User: The target is a DNA-binding helix-turn-helix protein from Lachnospiraceae.

Target sequence: MKERYSMEKNFGTRVRQARHKAGLTQAALAEKLNLDETTISRIENGSQATSFATMLNFSEALDVKFDYLICDYLDDSIHSKDPINAEILDMITPLPDNYKRLIRDNIRQLLEKIPPEMGEK

Starting minibinder: SMIEIAGRIAKKFIKVGNPDRAIEFAEDFEDYFYKERPNPTEEEKEELRDMKEEILEEAEEYYNQ

In silico complex, binder last:
């Protein structure tokens, strides 16, 4: 089966995860968004398409970064490929530039000390 | 820009084999864009037009495979 992966299913999974973190039921989220509860259910399981505007409304209602919800559509986004990378980005984004540069330099120094992974050239 | 992000999402729909969904997404984005920006700059209008043209061209290339 070649079609085991759906972009709508990935978006819906991220919506469901964010909704659980916010402590909301599907009914409560539907009320916040002025949508039917069945629409929330279909979006979360990937059976209903969403518009750009609806994606933004989810980001706002769930208090999550828009990039987190849509990152699976973005092939080369750090957020789309690795949730640990997304967490790191969220931690550093609000910092002043001088702190970001400090963190970058420390990461660079640490990486120079980490040996190559076994089996890599 | 939001136009660039919307275009990248639409292109992903083409890459996964759903060019009709890509076109619908771009058209829904255009409706949202003008609703939020009733007086966009000429640069913004050109960017939106270029994105839609690119999506239509890529969708046609998919259909001709």
């Amino acid at each position: 089966m070649k079609e085991r992966y759906s972009m709508e299913k990935n978006f819906g999974t991220r919506v469901r995860q964010a909704r659980h973190k916010a402590g909301l039921t599907q009914a409560a989220l539907a009320e916040k968004l002025n949508l039917d509860e069945t629409t929330i259910s279909r979006i979360e399981n990937g059976s209903q398409a969403t518009s750009f505007a609806t994606m933004l409304n989810f980001s706002e209602a769930l208090d999550v970064k828009f990039d987190y919800l849509i990152c699976d559509y973005l092939d080369d986004s750090i957020h789309s490929k690795d949730p640990i990378n997304a967490e790191i980005l969220d931690m550093i984004t609000p910092l002043p530039d001088n702190y970001k540069r400090l963190i970058r330099d420390n990461i660079r120094q640490l990486l120079e000390k980490i040996p190559p992974e076994m089996g890599e050239k | 820009s939001m136009i660039e992000i919307a275009g990248r999402i639409a292109k992903k729909f083409i890459k996964v084999g759903n060019p009709d969904r890509a076109i619908e997404f771009a058209e829904d984005f255009e409706d949202y864009f003008y609703k939020e920006r009733p007086n966009p700059t000429e640069e913004e209008k050109e960017e939106l037009r270029d994105m839609k043209e690119e999506i239509l061209e890529e969708a046609e290339e998919y259909y001709n495979q």

Reply: All structures and binding effects discussed here are computed rather than measured.

User: What happens with I5F, F13I, V16F and F25L in the binder?

Reply: This variant ranks far worse than the start, which remains the working design. Binder F25 originally rests against target S51, F52 and M55, and binder F13 against target Y73. Smaller side chains may cover these patches poorly, but no reliable pose emerges to confirm it.

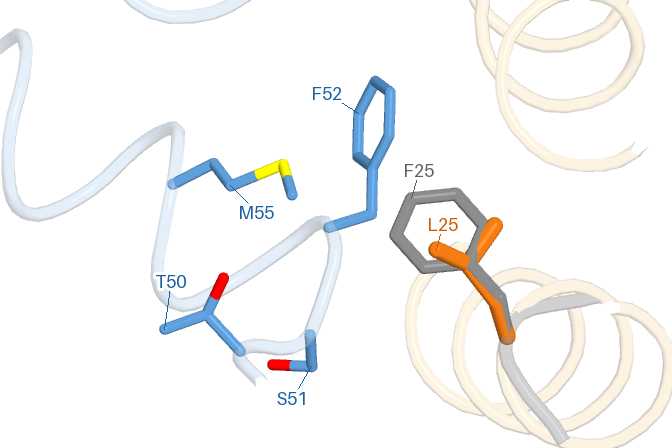
F25L overlaid on the earlier pose, with the old side chain gray, the new orange, and target S51, F52 and M55 blue. These views use one predicted model apiece and draw its polar contacts as dashes; the text counts only contacts that most of the models share.

User: What about M2L, F13K, F29W and Y32Q?

Reply: The calculation strongly disfavors them. Binder M2, F29 and Y32 all meet target F52, so replacing them together may disrupt the packing around that ring. The new contacts are uncertain.

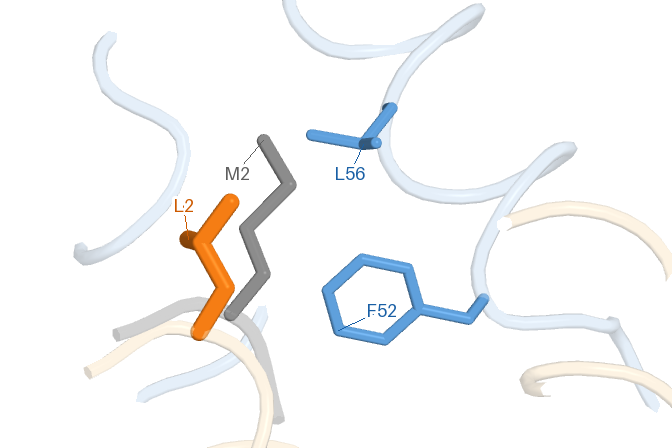
M2L overlaid on the earlier pose near target F52 and L56.

User: And F13K, V16T, Y32F and E46Q?

Reply: These changes are predicted to improve binding, and all enter the working design. Binder K13 keeps the contact with target Y73 and adds a salt bridge to target E8, as suits a long side chain with a charged tip. Binder T16 still touches target M7, gaining packing and a backbone-to-backbone hydrogen bond with target Y5.

Binder F32 covers target F52, A53 and L56 as tyrosine does, while position 46 has no steady contact. Elsewhere, binder M2 loses target L56, and binder R21 loses its hydrogen bond to target T50. No single change can take the credit.

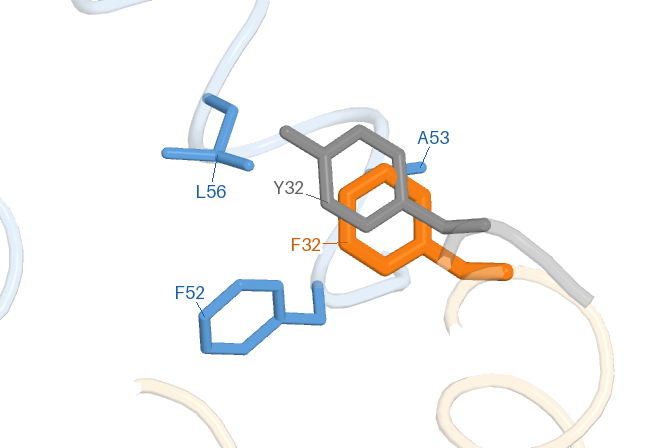
Y32F beside target F52, A53 and L56.

User: How do A6T, K13P, N18Q and F29R fare?

Reply: They score far below the new working design. Binder K13's salt bridge is removed, proline probably distorts the first helix, and F29R puts a charge where a ring meets target F52. These are inferences, since the variant cannot be placed reliably.

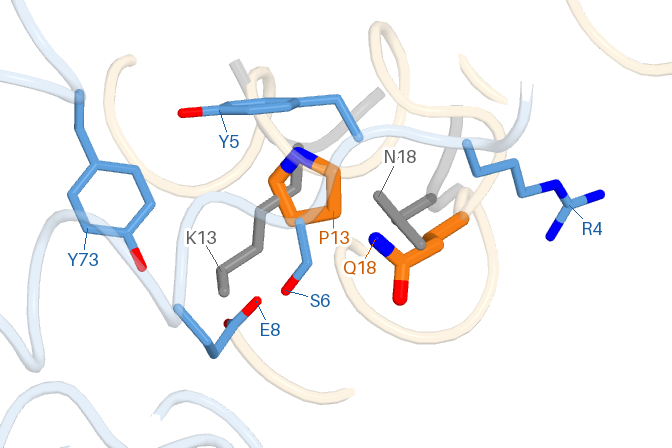
N18Q and K13P overlaid on the earlier pose near target Y5, E8 and Y73.

User: What do I5L, F25I, F32L and Y62H do?

Reply: They are predicted to impair binding severely. No dependable pose results, but binder F25 and F32 both contact target F52 in the working design, and smaller aliphatic groups may be poor substitutes for their rings.

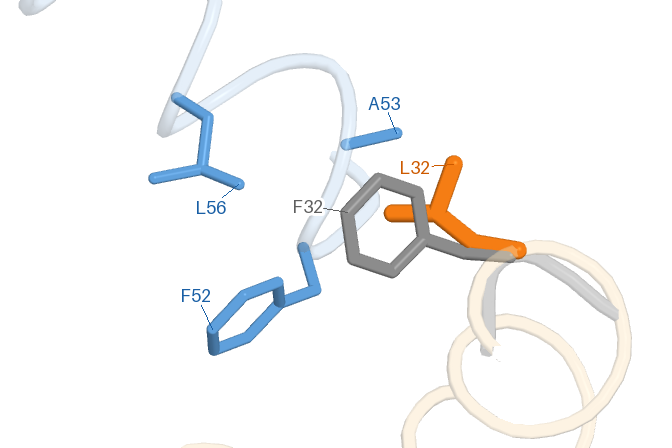
F32L overlaid on the earlier pose near target F52, A53 and L56.

User: Suppose the changes are K13G, R21Q, F29V and F32R?

Reply: That variant ranks far worse, with its placement unresolved. It gives up the salt bridges from binder K13 and R21 to target E8, along with aromatic side chains beside target F52. Glycine may also loosen the helix.

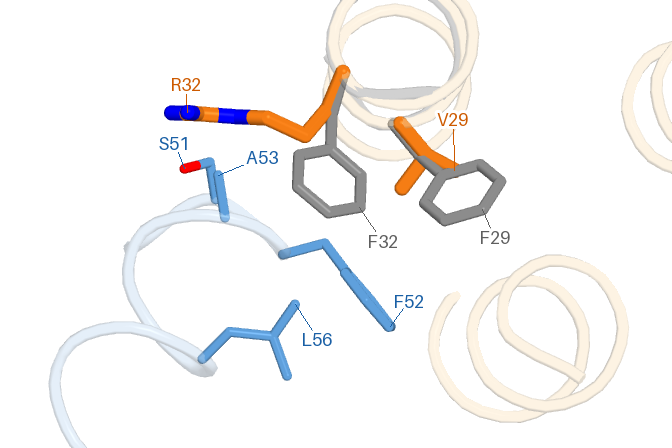
F32R and F29V overlaid on the earlier pose near target F52, A53 and L56.

User: How about I9D, R21F, F25L and F29Y?

Reply: This set is heavily disfavored by the calculation. Binder I9 normally lies against target F52, I70 and Y73, where burying an aspartate would probably be costly. There is no trustworthy structure to check that against.

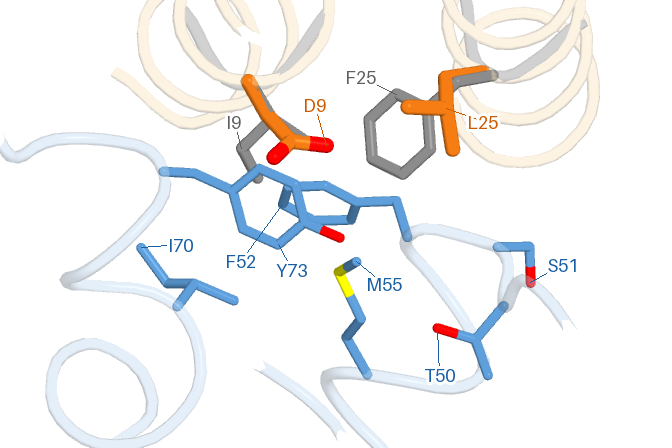
I9D and F25L overlaid on the earlier pose near target F52, M55, I70 and Y73.

User: And I5Y, I9M, K13L and F32Y?

Reply: The variant scores far below the working design. Binder I5 only grazes the target, whereas Y5 packs against target F66 and L74 and hydrogen-bonds to D67. Binder M9 adds target M55. However, K13L removes the bridge to target E8, and binder F25 loses target S51. Those losses may outweigh the added contacts.

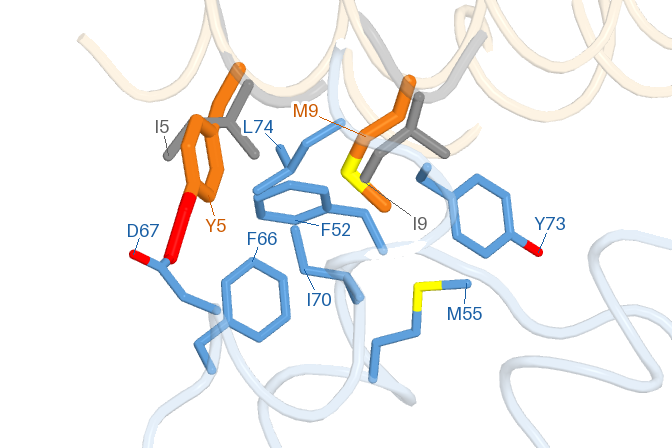
I9M and I5Y among target F52, M55, F66, D67 and L74.

User: What comes of R8K, K13F, T16V and F32Y?

Reply: It ranks worse. Binder positions 8 and 32 keep their partners, but F13 merely packs against target E8 and Y73, and V16 trades target Y5 for E3. Three changes restore starting residues, and losing the salt bridge and backbone hydrogen bond plausibly explains the decline.

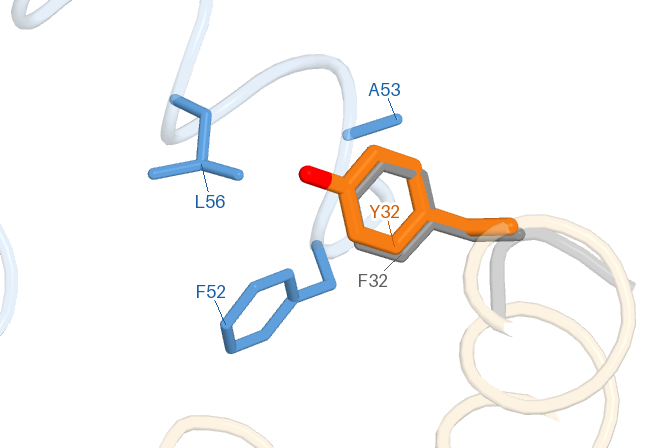
F32Y beside target F52, A53 and L56.

User: What about I9R, K12S, N18A and R21N?

Reply: These are predicted to impair binding greatly, leaving no credible pose. I9R brings charge to a hydrophobic patch, and serine is probably too short to replace binder K12 against target M7 and Y73.

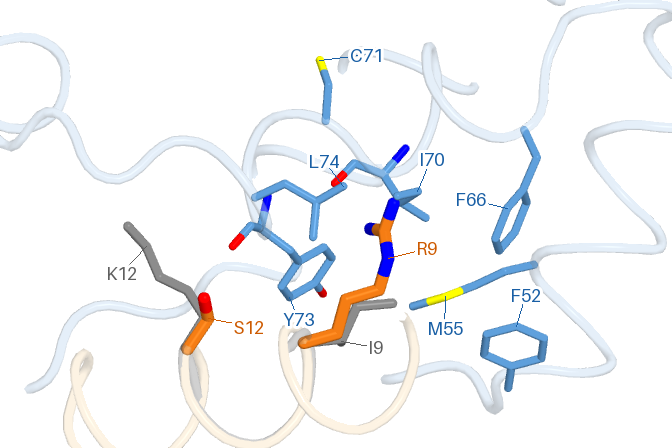
I9R and K12S overlaid on the earlier pose near target F52, I70 and Y73.

User: How do M2I, I9P, G17D and F25K compare?

Reply: They rank far worse. The binding geometry is uncertain, but proline may break the helix at binder position 9, and lysine seems a poor replacement for binder F25 against target F52 and M55.

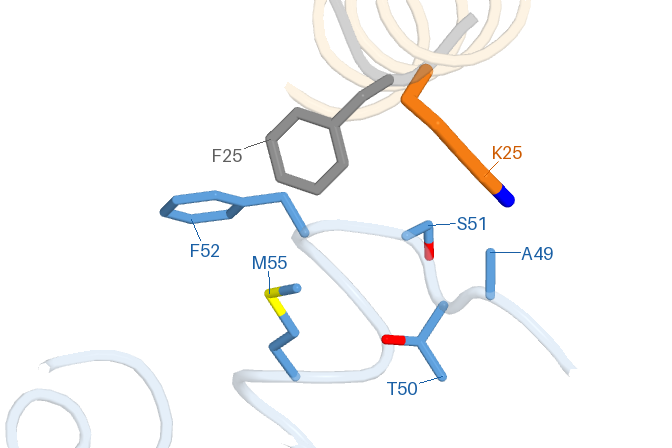
F25K overlaid on the earlier pose near target S51, F52 and M55.

User: And I5L, N18I, R21T and Y62L?

Reply: The calculation strongly disfavors this combination. In the working design, binder N18 hydrogen-bonds to the backbone of target Y5, which isoleucine's side chain cannot do, and binder R21 engages target S6 and E8. Without a reliable new pose, the cause stays open.

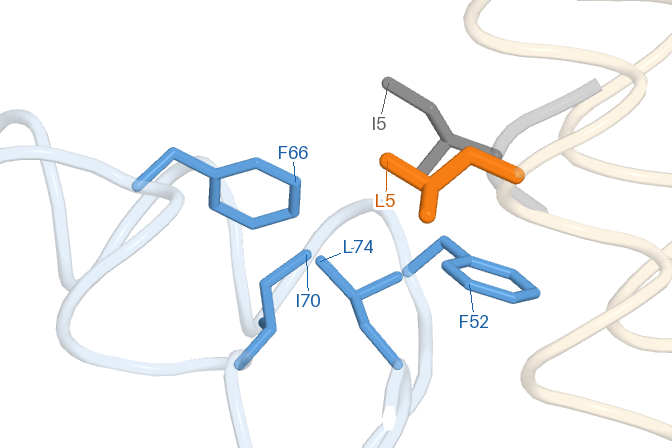
I5L near target F52, F66, I70 and L74.

User: What happens with R21N, K35E, E36K and R49K?

Reply: This variant scores above the working design and replaces it. Binder R21's hydrogen bond to target S6 and salt bridge to E8 give way to an asparagine that only brushes target E8 and A49. The other positions make no steady target contact before or after, so the contacts do not explain the gain.

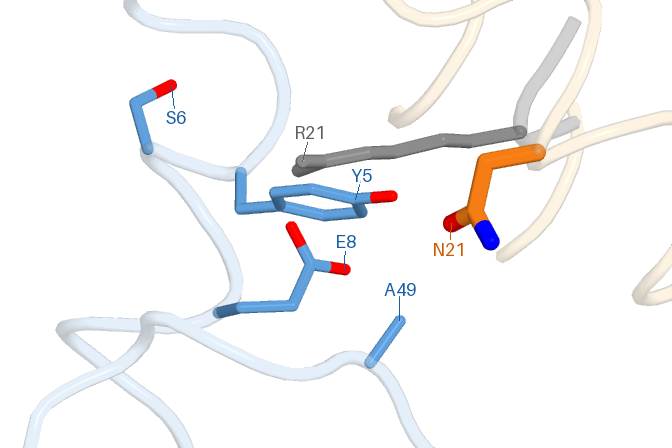
R21N near target S6, E8 and A49.

User: What do M2F, K15S, F25L and F32Y do?

Reply: They rank far worse than the updated working design. Binder positions 2, 25 and 32 all border target F52, so reshaping them together may spoil the fit, though the new arrangement is unresolved.

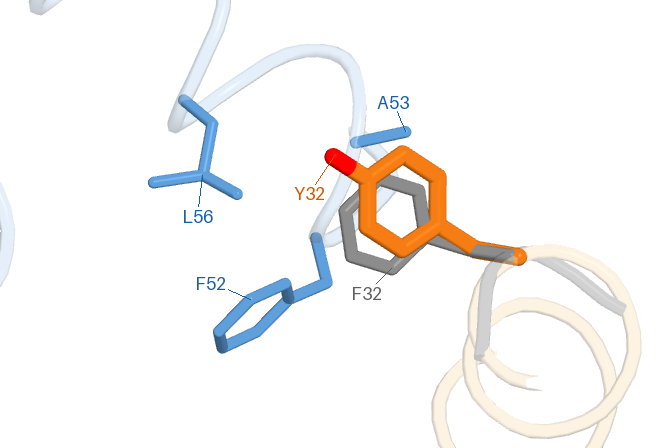
F32Y overlaid on the earlier pose near target F52, A53 and L56.

User: How about M2D, K13F, F29V and F32Y?

Reply: Binding is predicted to be badly impaired, with no convincing pose. K13F removes the charge paired with target E8, while M2D and F29V probably thin the hydrophobic cover over target F52.

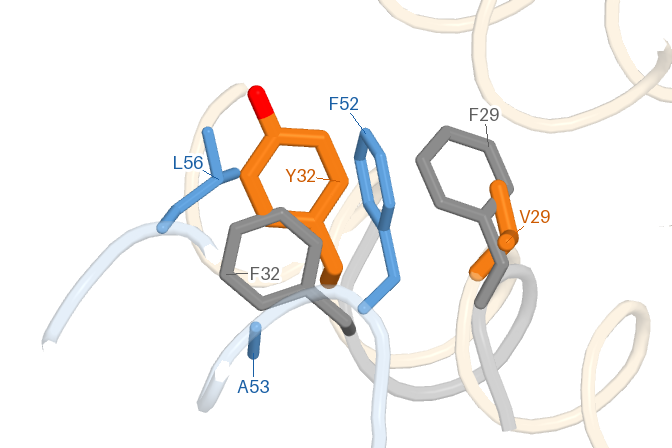
F32Y and F29V beside target F52, A53 and L56.

User: And I5Y, I9Y, F25Q and F29W?

Reply: These score far below the working design. Bulkier residues at binder positions 9 and 29 could crowd target F52, while F25Q swaps a contacting ring for a polar group. The modelled placement is too uncertain to tell.

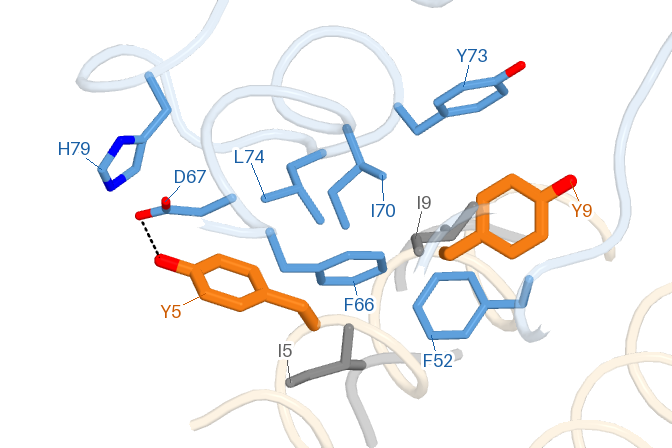
I9Y and I5Y near target F52, F66, I70 and Y73.

User: Which design ranks best overall?

Reply: The one carrying F13K, V16T, Y32F and E46Q together with R21N, K35E, E36K and R49K. It ranks far better than the start, and its interface is confidently predicted.

Final sequence: SMIEIAGRIAKKKIKTGNPDNAIEFAEDFEDFFYEKRPNPTEEEKQELKDMKEEILEEAEEYYNQ

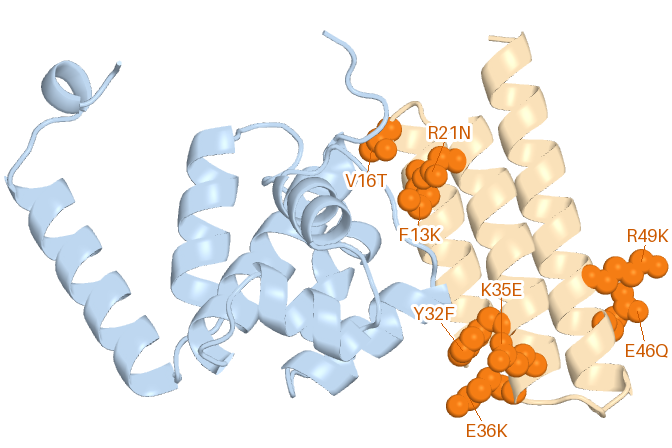
The final complex, with the target pale blue, the binder pale orange and side chains differing from the start as orange spheres.

User: What does this target want from a binder?

Reply: The predictions favor hydrophobic cover around target F52, supplied by binder M2, a small A6, an aliphatic I9, and phenylalanines at 25, 29 and 32. Binder I9 also reaches target I70 and Y73, F25 reaches target M55, and F32 reaches target A53 and L56.

Alongside that patch, they favor long, basic side chains: binder R8 against target L74, K12 against target M7 and Y73, and K13 against target Y73 while pairing with E8. Smaller polar residues fit nearby, with binder T16 on target M7 and N18 on target R4. A salt bridge from binder position 21 appears dispensable.

They disfavor variants that put charge in the hydrophobic patch, place proline or glycine in the first helix, or replace binder I9, F25, F29 or F32, even with similar residues. Because the changes come in groups, these preferences are inferences: F13K and R21N each appear in both a favored and a strongly disfavored variant.